# Substitutions in a minibinder against a GYD domain protein

The target was a GYD domain superfamily protein from Chloroflexota.

Target sequence: MATYVMLTTLTDQGRKTIKENPQRIKEVNKEVEAMGVKILAQYALLGPYDFINILEAKDNKVVSKVAVELGARGTLQTLTMAAMTLDEFIGNL

Starting minibinder: SEKLKEREKEFQEVLMFFSERMGYGKSRKEEQGFALFLGSAVLANMEYPEASMEELIKMLEKLAEKVGDPFFKRLARGWKETYEEINS

Modelled complex:
């Protein structure tokens, strides 16, 4: 299992969808988790990104499929980074 | 507890304002640095939910020193300044 940081930005279509149905965020979370990721944390942001997610997944392949799926819907774009815990990072220095 | 809920609310507020204030990099490299810093802050908060915001600031400053990148150090300073402005 590995940890990932996924930043997301809503497209214009995505903003309209959320305005009309804010609960869609929770539905998308369930759909993403069904693809094999676990959402460990999620925050709404101001600025260039709309959400930051911390994900746990088996490997890059699972997360890549999620990123492609989300992008293909046309409602958001993603930036995904592989990550490790702060303790793991410090311990490897 | 009410202390942990208030601490998490404080973190959410700083994160949101920091992202607005510091999120607009001038290059792809700065955009990537911002994303890494933001992820690091959220990861630190997850690992240490009981740490004070002042302790989190010190953790992020220590990380920035180990990374050694001038832009990462600017982000750590920006995080501290965002916290201080919210609490002024």
């Amino acid at each position: 299992m590995a940890t990932y940081v996924m930043l997301t930005t809503l497209t214009d279509q995505g903003r309209k969808t959320i305005k009309e149905n804010p609960q869609r965020i929770k539905e998308v979370n369930k759909e993403v988790e069904a693809m094999g990721v676990k959402i460990l944390a999620q925050y709404a942001l101001l600025g260039p990104y709309d959400f930051i997610n911390i994900l746990e997944a088996k490997d890059n392949k699972v997360v890549s499929k999620v990123a492609v799926e989300l992008g293909a819907r046309g409602t958001l774009q993603t930036l995904t980074m592989a990550a490790m815990t702060l303790d793991e990072f410090i311990g490897n220095l | 507890s009410e202390k942990l809920k208030e601490r998490e609310k404080e973190f959410q507020e700083v994160l949101m304002f920091f992202s607005e204030r510091m999120g607009y990099g001038k290059s792809r490299k700065e955009e990537q640095g911002f994303a890494l810093f933001l992820g690091s802050a959220v990861l630190a908060n997850m690992e240490y939910p009981e740490a004070s915001m002042e302790e989190l600031i010190k953790m992020l400053e220590k990380l920035a020193e180990k990374v050694g990148d001038p832009f990462f150090k600017r982000l750590a300073r920006g995080w501290k300044e965002t916290y201080e402005e919210i609490n002024s």

All structures were computed rather than measured, as was every verdict on whether a substitution strengthened, weakened or preserved binding.

## The first loop and helix 2

The first candidate carried Y24→V, and predicted binding stayed about the same. From a binder loop, Y24 had rested against target G47 and P48 and hydrogen-bonded to the G47 backbone. Valine made no lasting contact, and binder L38 left target I52. However, binder E31 gained a hydrogen bond to target Y49 and binder F34 reached target P48, which may have compensated. The starting design was retained.

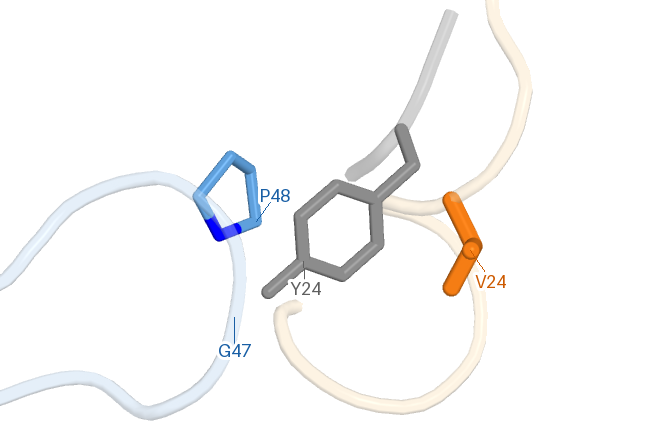
Binder Y24→V beside target G47 and P48, with the old side chain gray, the new one orange and target residues blue. In every panel, a dashed line is a polar contact in that particular model; some don't hold up in repeat predictions, and the text doesn't count them.

With V42→E and L43→R together, the modelled interface deteriorated sharply. On helix 2, V42 had packed against target Y43, I52 and I54, and L43 against I54. The candidate could not be placed reliably on the target, so its contacts were unknown. Burying charges against these hydrophobic strand residues probably cost too much, since charged groups must shed their water, but neither substitution was tested alone.

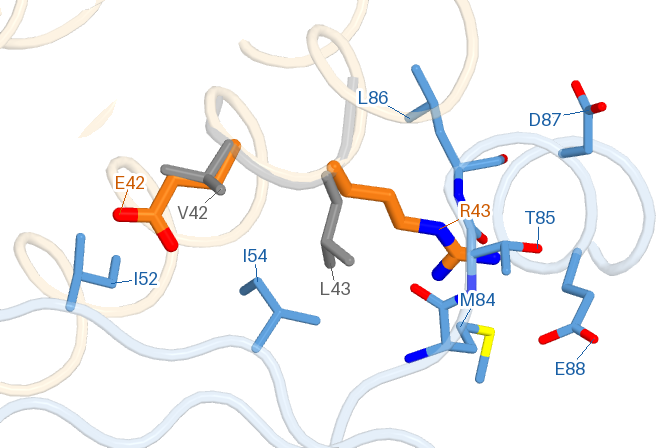
Binder V42→E and L43→R, overlaid on the earlier pose, near target I52, I54 and M84 to E88.

L36→Q, also on helix 2, was predicted to strengthen binding. Glutamine kept the leucine's contact with target M81. Elsewhere, binder E20 reached target G47, and binder E31 both packed against and hydrogen-bonded to target Y49. Glutamine can lay its methylene groups on a nonpolar neighbor while offering a polar tip, which may have suited this spot. This candidate became the best design so far.

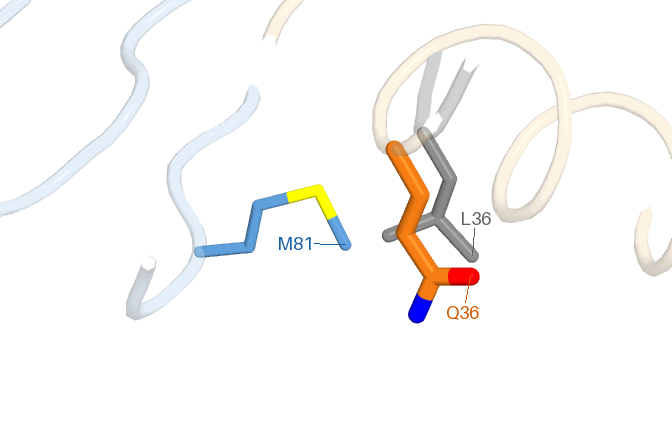
Binder L36→Q next to target M81.

## Helix 3, the first loop and the target's strands

The next candidate added L63→E on helix 3, with no appreciable change in the modelled interaction. Leucine had lain against target L86 and F89, whereas glutamate held no consistent contact. That packing seemed dispensable, perhaps because glutamate could turn toward solvent. The substitution was not kept.

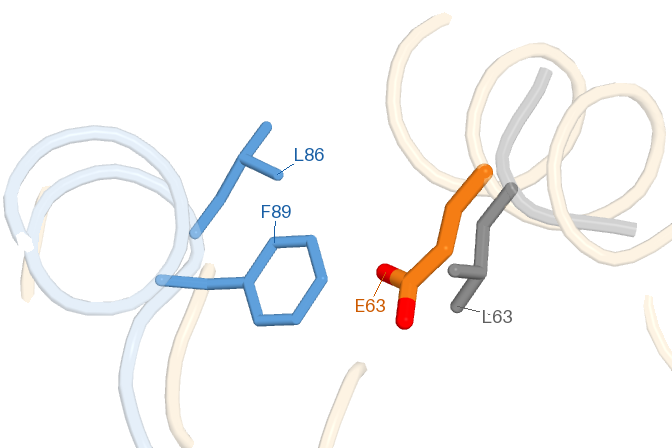
Binder L63→E with target L86 and F89.

K26→I left predicted binding essentially where it was and was set aside. The loop lysine had only grazed target P48, and isoleucine found no stable partner. Binder E20 lost target G47, and binder E31 lost its hydrogen bond and packing with target Y49. Those contacts had arrived with Q36, so they were probably not the whole explanation for its benefit.

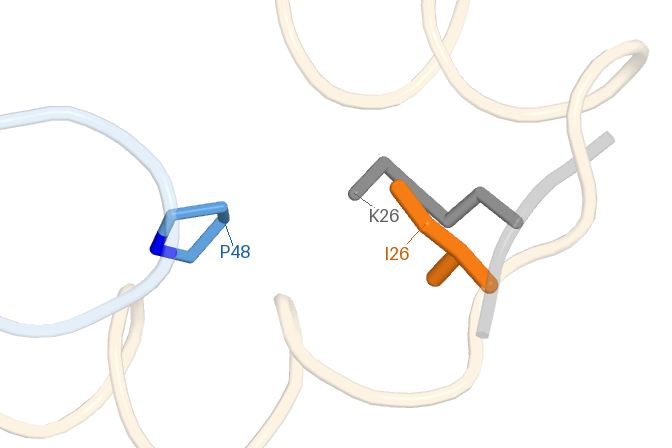
Binder K26→I near target P48.

A candidate combining V42→M and M59→Y was predicted to bind about as well as the best design so far. Methionine preserved the valine's contacts with target Y43, I52 and I54 and added A41. On helix 3, Y59 reached target L86, where M59 had lacked a regular partner, while binder L38 lost target L7. Position 42 apparently had room for a longer nonpolar side chain, but the pair brought no advantage and was not adopted.

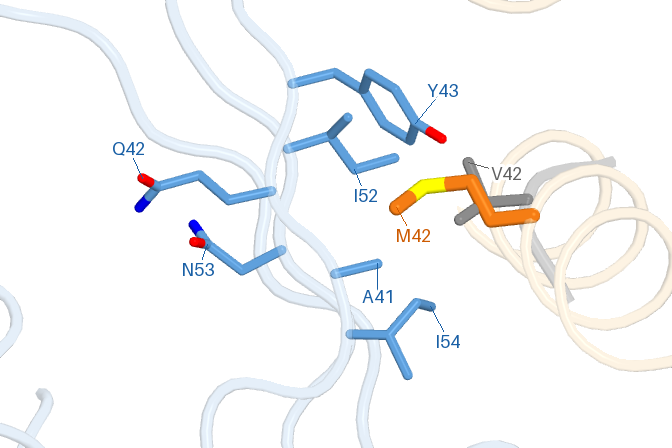
Binder V42→M among target A41, Y43, I52 and I54.

After M46→L on helix 2, the modelled interface was neither better nor worse. Leucine still met target L40 and I54 but no longer A41. Binder F34 gained target P48, while helix 1 gave up some packing along target L45 to G47. Either hydrophobic side chain seemed adequate here, and methionine stayed.

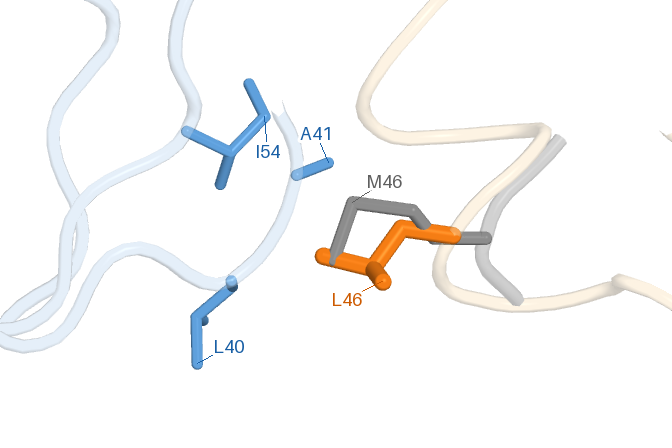
Binder M46→L with target L40, A41 and I54.

## Around the target's L45 to Y49 loop and its F89 helix

E20→V made the modelled interaction weaker and was rejected. On helix 1, E20 had packed against target L46 and G47, and its backbone had hydrogen-bonded to that of L46. Valine retained only the L46 packing, and binder M16, F17 and S19 also lost contacts with target L45 or L46. Valine branches close to the main chain and is a poor helix former, so it may have shifted the backbone out of alignment.

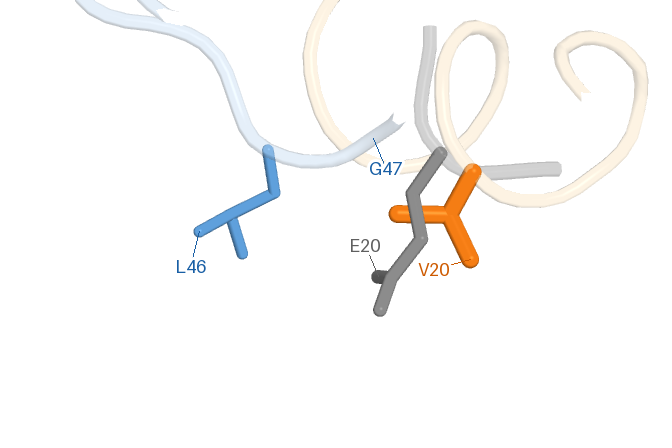
Binder E20→V beside target L46 and G47.

The candidate with S19→F and L63→R was predicted to bind far worse. S19 had touched target L45 and hydrogen-bonded to the L46 backbone, while L63 had met target L86 and F89. No trustworthy arrangement of the new complex emerged. A phenyl ring may have been too large for the serine's space, or arginine may have suited its nonpolar neighbors poorly; the two effects could not be separated.

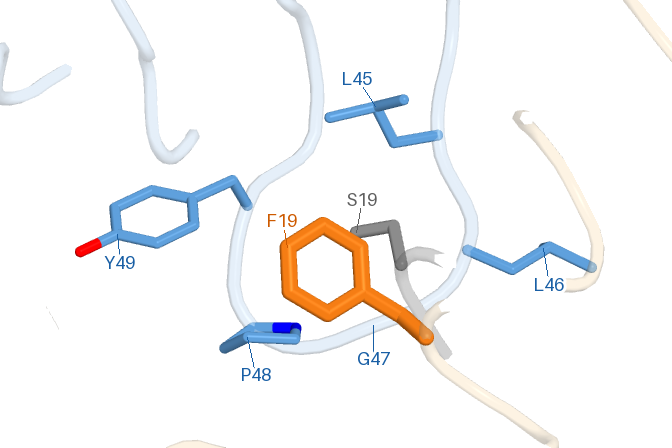
Binder S19→F with the target loop from L45 to Y49.

Pairing G23→S with M59→A was predicted to weaken binding. Serine on helix 1 pressed against target P48, which glycine had only brushed, and A59 made a marginal new contact with target L86. Binder F34 also reached P48, but target G47 lost its packing with binder E20 and Y24 and its hydrogen bond to Y24. Even a small side chain at 23 may have pushed the loops apart, although A59 could have contributed.

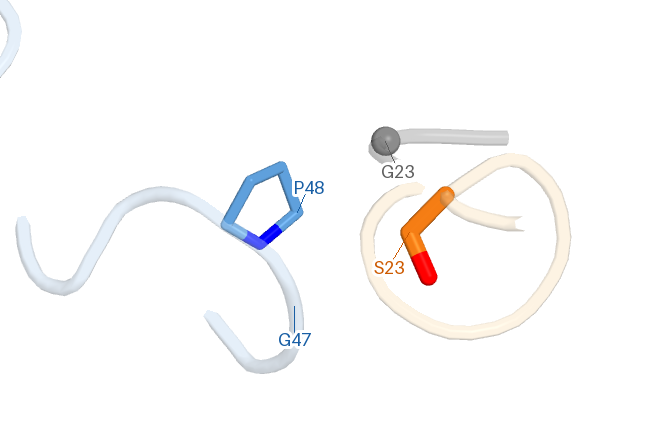
Binder G23→S next to target G47 and P48.

With S19→A and R74→K, the modelled interface improved. Alanine kept the contact with target L45 while giving up the serine's hydrogen bond to the L46 backbone. On helix 2, binder E31 gained target L79 and binder A35 gained target L7. Position 74, on helix 4, had no persistent target contact before or after. Alanine's small size and liking for helices offered a plausible explanation, though its effect was not isolated. Both substitutions joined Q36 in the best design so far.

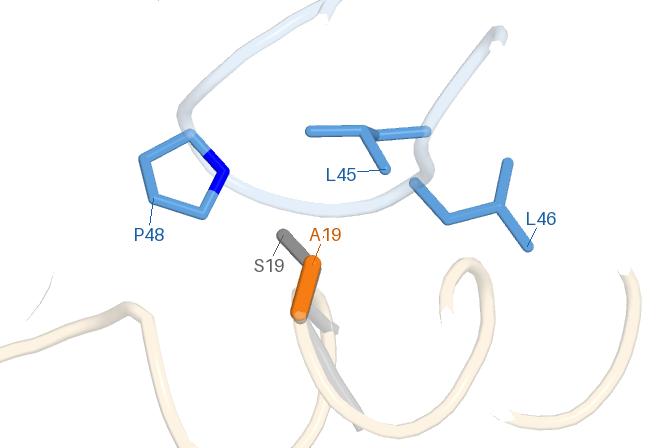
Binder S19→A with target L45, L46 and P48.

L63→Y made the modelled interaction much weaker. In this background leucine touched target F89, and tyrosine touched both F89 and L86. Yet on helix 2, binder E31, Q32 and A35 lost target L79, M81 and L7, respectively. Since glutamate had been tolerated here, the likelier problem was the bulky, rigid ring, which may have gained local contact by levering another part of the binder away.

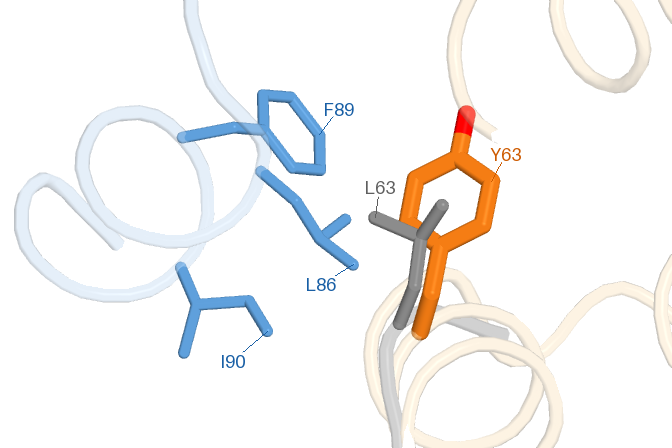
Binder L63→Y among target L86, F89 and I90.

M16→V and F34→L together gave a candidate predicted to bind worse. V16 still met target L45 and L46, but binder F17, A19 and E20 lost packing along that loop. F34 had rested on target Y49, whereas leucine merely skimmed P48. A new hydrogen bond from binder E47 to the target L86 backbone did not make up the difference. The missing aromatic contact, a branched residue in helix 1, or both could have been responsible.

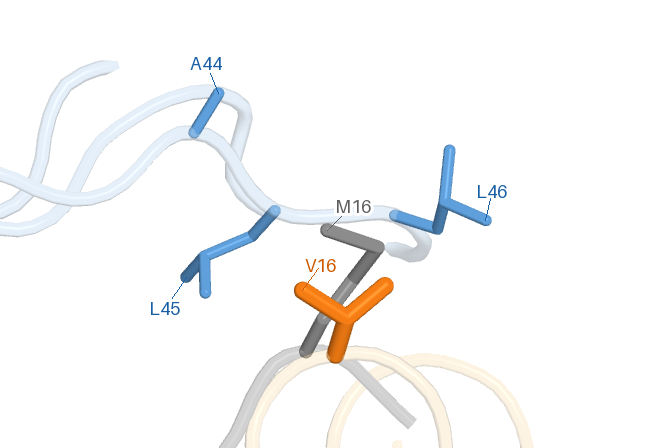
Binder M16→V beside target A44, L45 and L46.

## The end of helix 2

E47→K was predicted to strengthen binding. The binder's glutamate had placed a negative charge close to the equally negative target D87. Lysine instead packed against D87 and formed a salt bridge with it, so turning repulsion into attraction was the likely cause. Binder Q36 also gained a hydrogen bond to the target M84 backbone, while binder V67 lost target F89. K47 was carried forward in the best design so far.

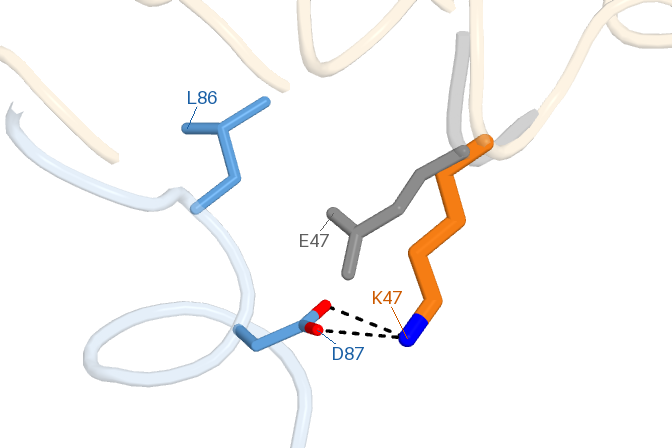
Binder E47→K with target L86 and D87.

## Helix 1 and the adjoining loop

E20→R left the modelled interaction about as strong as before and was not retained. Arginine reproduced the glutamate's packing on target L46 and G47, and the backbone hydrogen bond with L46 survived. Taken with the valine result, this suggested that shape and backbone geometry mattered more than charge at position 20.

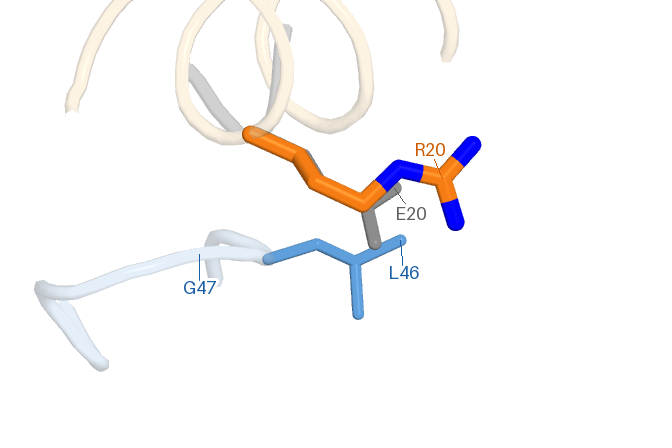
Binder E20→R beside target L46 and G47.

Predicted binding held steady with F17→L. Phenylalanine had leaned on target L46, and the smaller leucine scarcely reached it. That contact therefore seemed to contribute little, and with nothing gained, F17 remained.

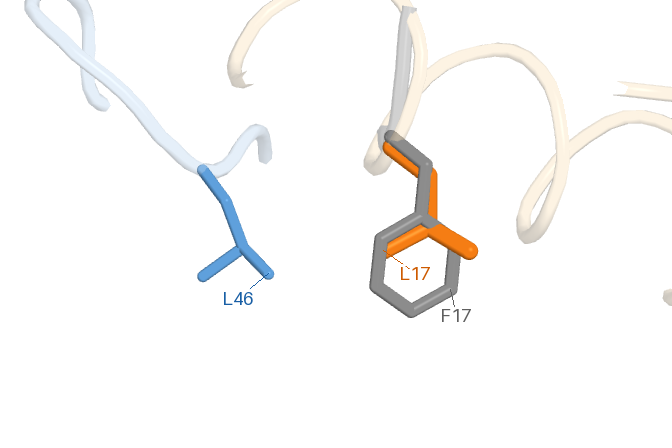
Binder F17→L near target L46.

With Y24→Q, the modelled interface deteriorated. By this stage the tyrosine was packing against target G47 and P48 without its earlier hydrogen bond, and glutamine made only glancing contact with them. Lost packing alone did not explain the result, because valine had given it up harmlessly. That earlier candidate, built on a different background, had gained contacts elsewhere, whereas this one gained none.

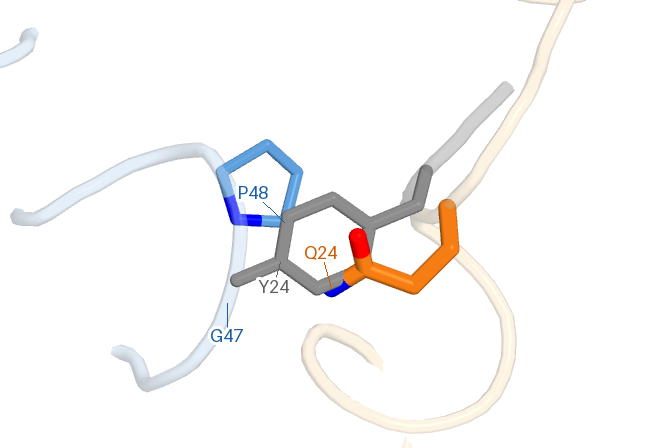
Binder Y24→Q with target G47 and P48.

K9→E and R21→K, both on helix 1, made little difference to predicted binding. Neither position engaged the target consistently, before or after. Binder Y48 and K62 picked up contacts with target I90 and L93, respectively, without evident benefit, and the pair was not kept.

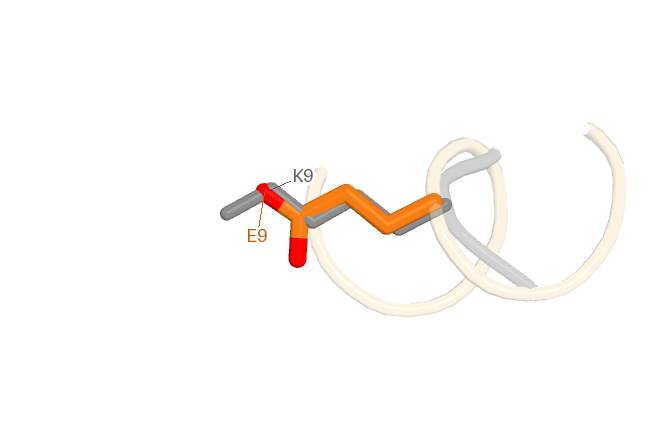
Binder K9→E, with no target residue near enough to be drawn.

## The interface as a whole

The best design overall carried S19→A, L36→Q, E47→K and R74→K. It was predicted to bind far better than the starting design, and its interface was modelled with confidence.

Final design: SEKLKEREKEFQEVLMFFAERMGYGKSRKEEQGFAQFLGSAVLANMKYPEASMEELIKMLEKLAEKVGDPFFKKLARGWKETYEEINS

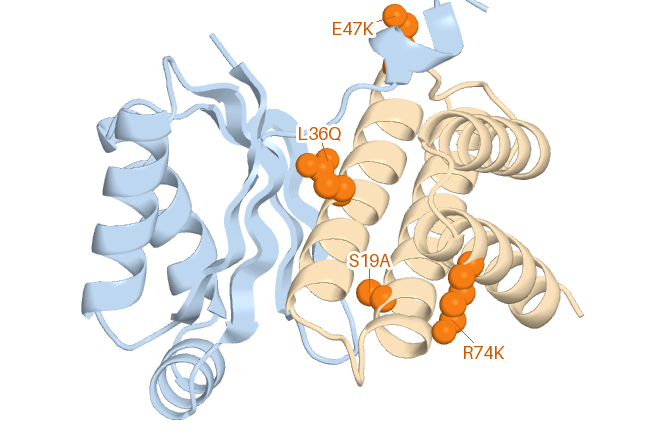
The final complex, with the target pale blue, the binder pale orange and side chains that differ from the start as orange spheres.

The predictions favored a nonpolar center, with binder A35, L38 and V42 covering target L7, Y43, I52, I54 and M81. Binder F11, L15 and M16 extended this cover from target Y43 to L46, and binder E8 and N45 hydrogen-bonded to Y43, though most of these positions were never varied. Hydrophobic replacements were tolerated at binder 42 and 46, while charging 42 and 43 together was strongly disfavored.

Along the target's L45 to Y49 loop, the favored binder had a small alanine at 19, a long side chain of either charge at 20, glycine at 23 and aromatic rings at 24 and 34. The evidence for 19, 23 and 34 came from paired substitutions, and 24 had also accepted valine. Near target M81 to D87, the predictions preferred glutamine at binder 36, which finally hydrogen-bonded to the target A82 and M84 backbone, and a positive charge at binder 47. They argued against valine at 20, glutamine at 24, a bulky ring at 63 and an acidic side chain facing target D87.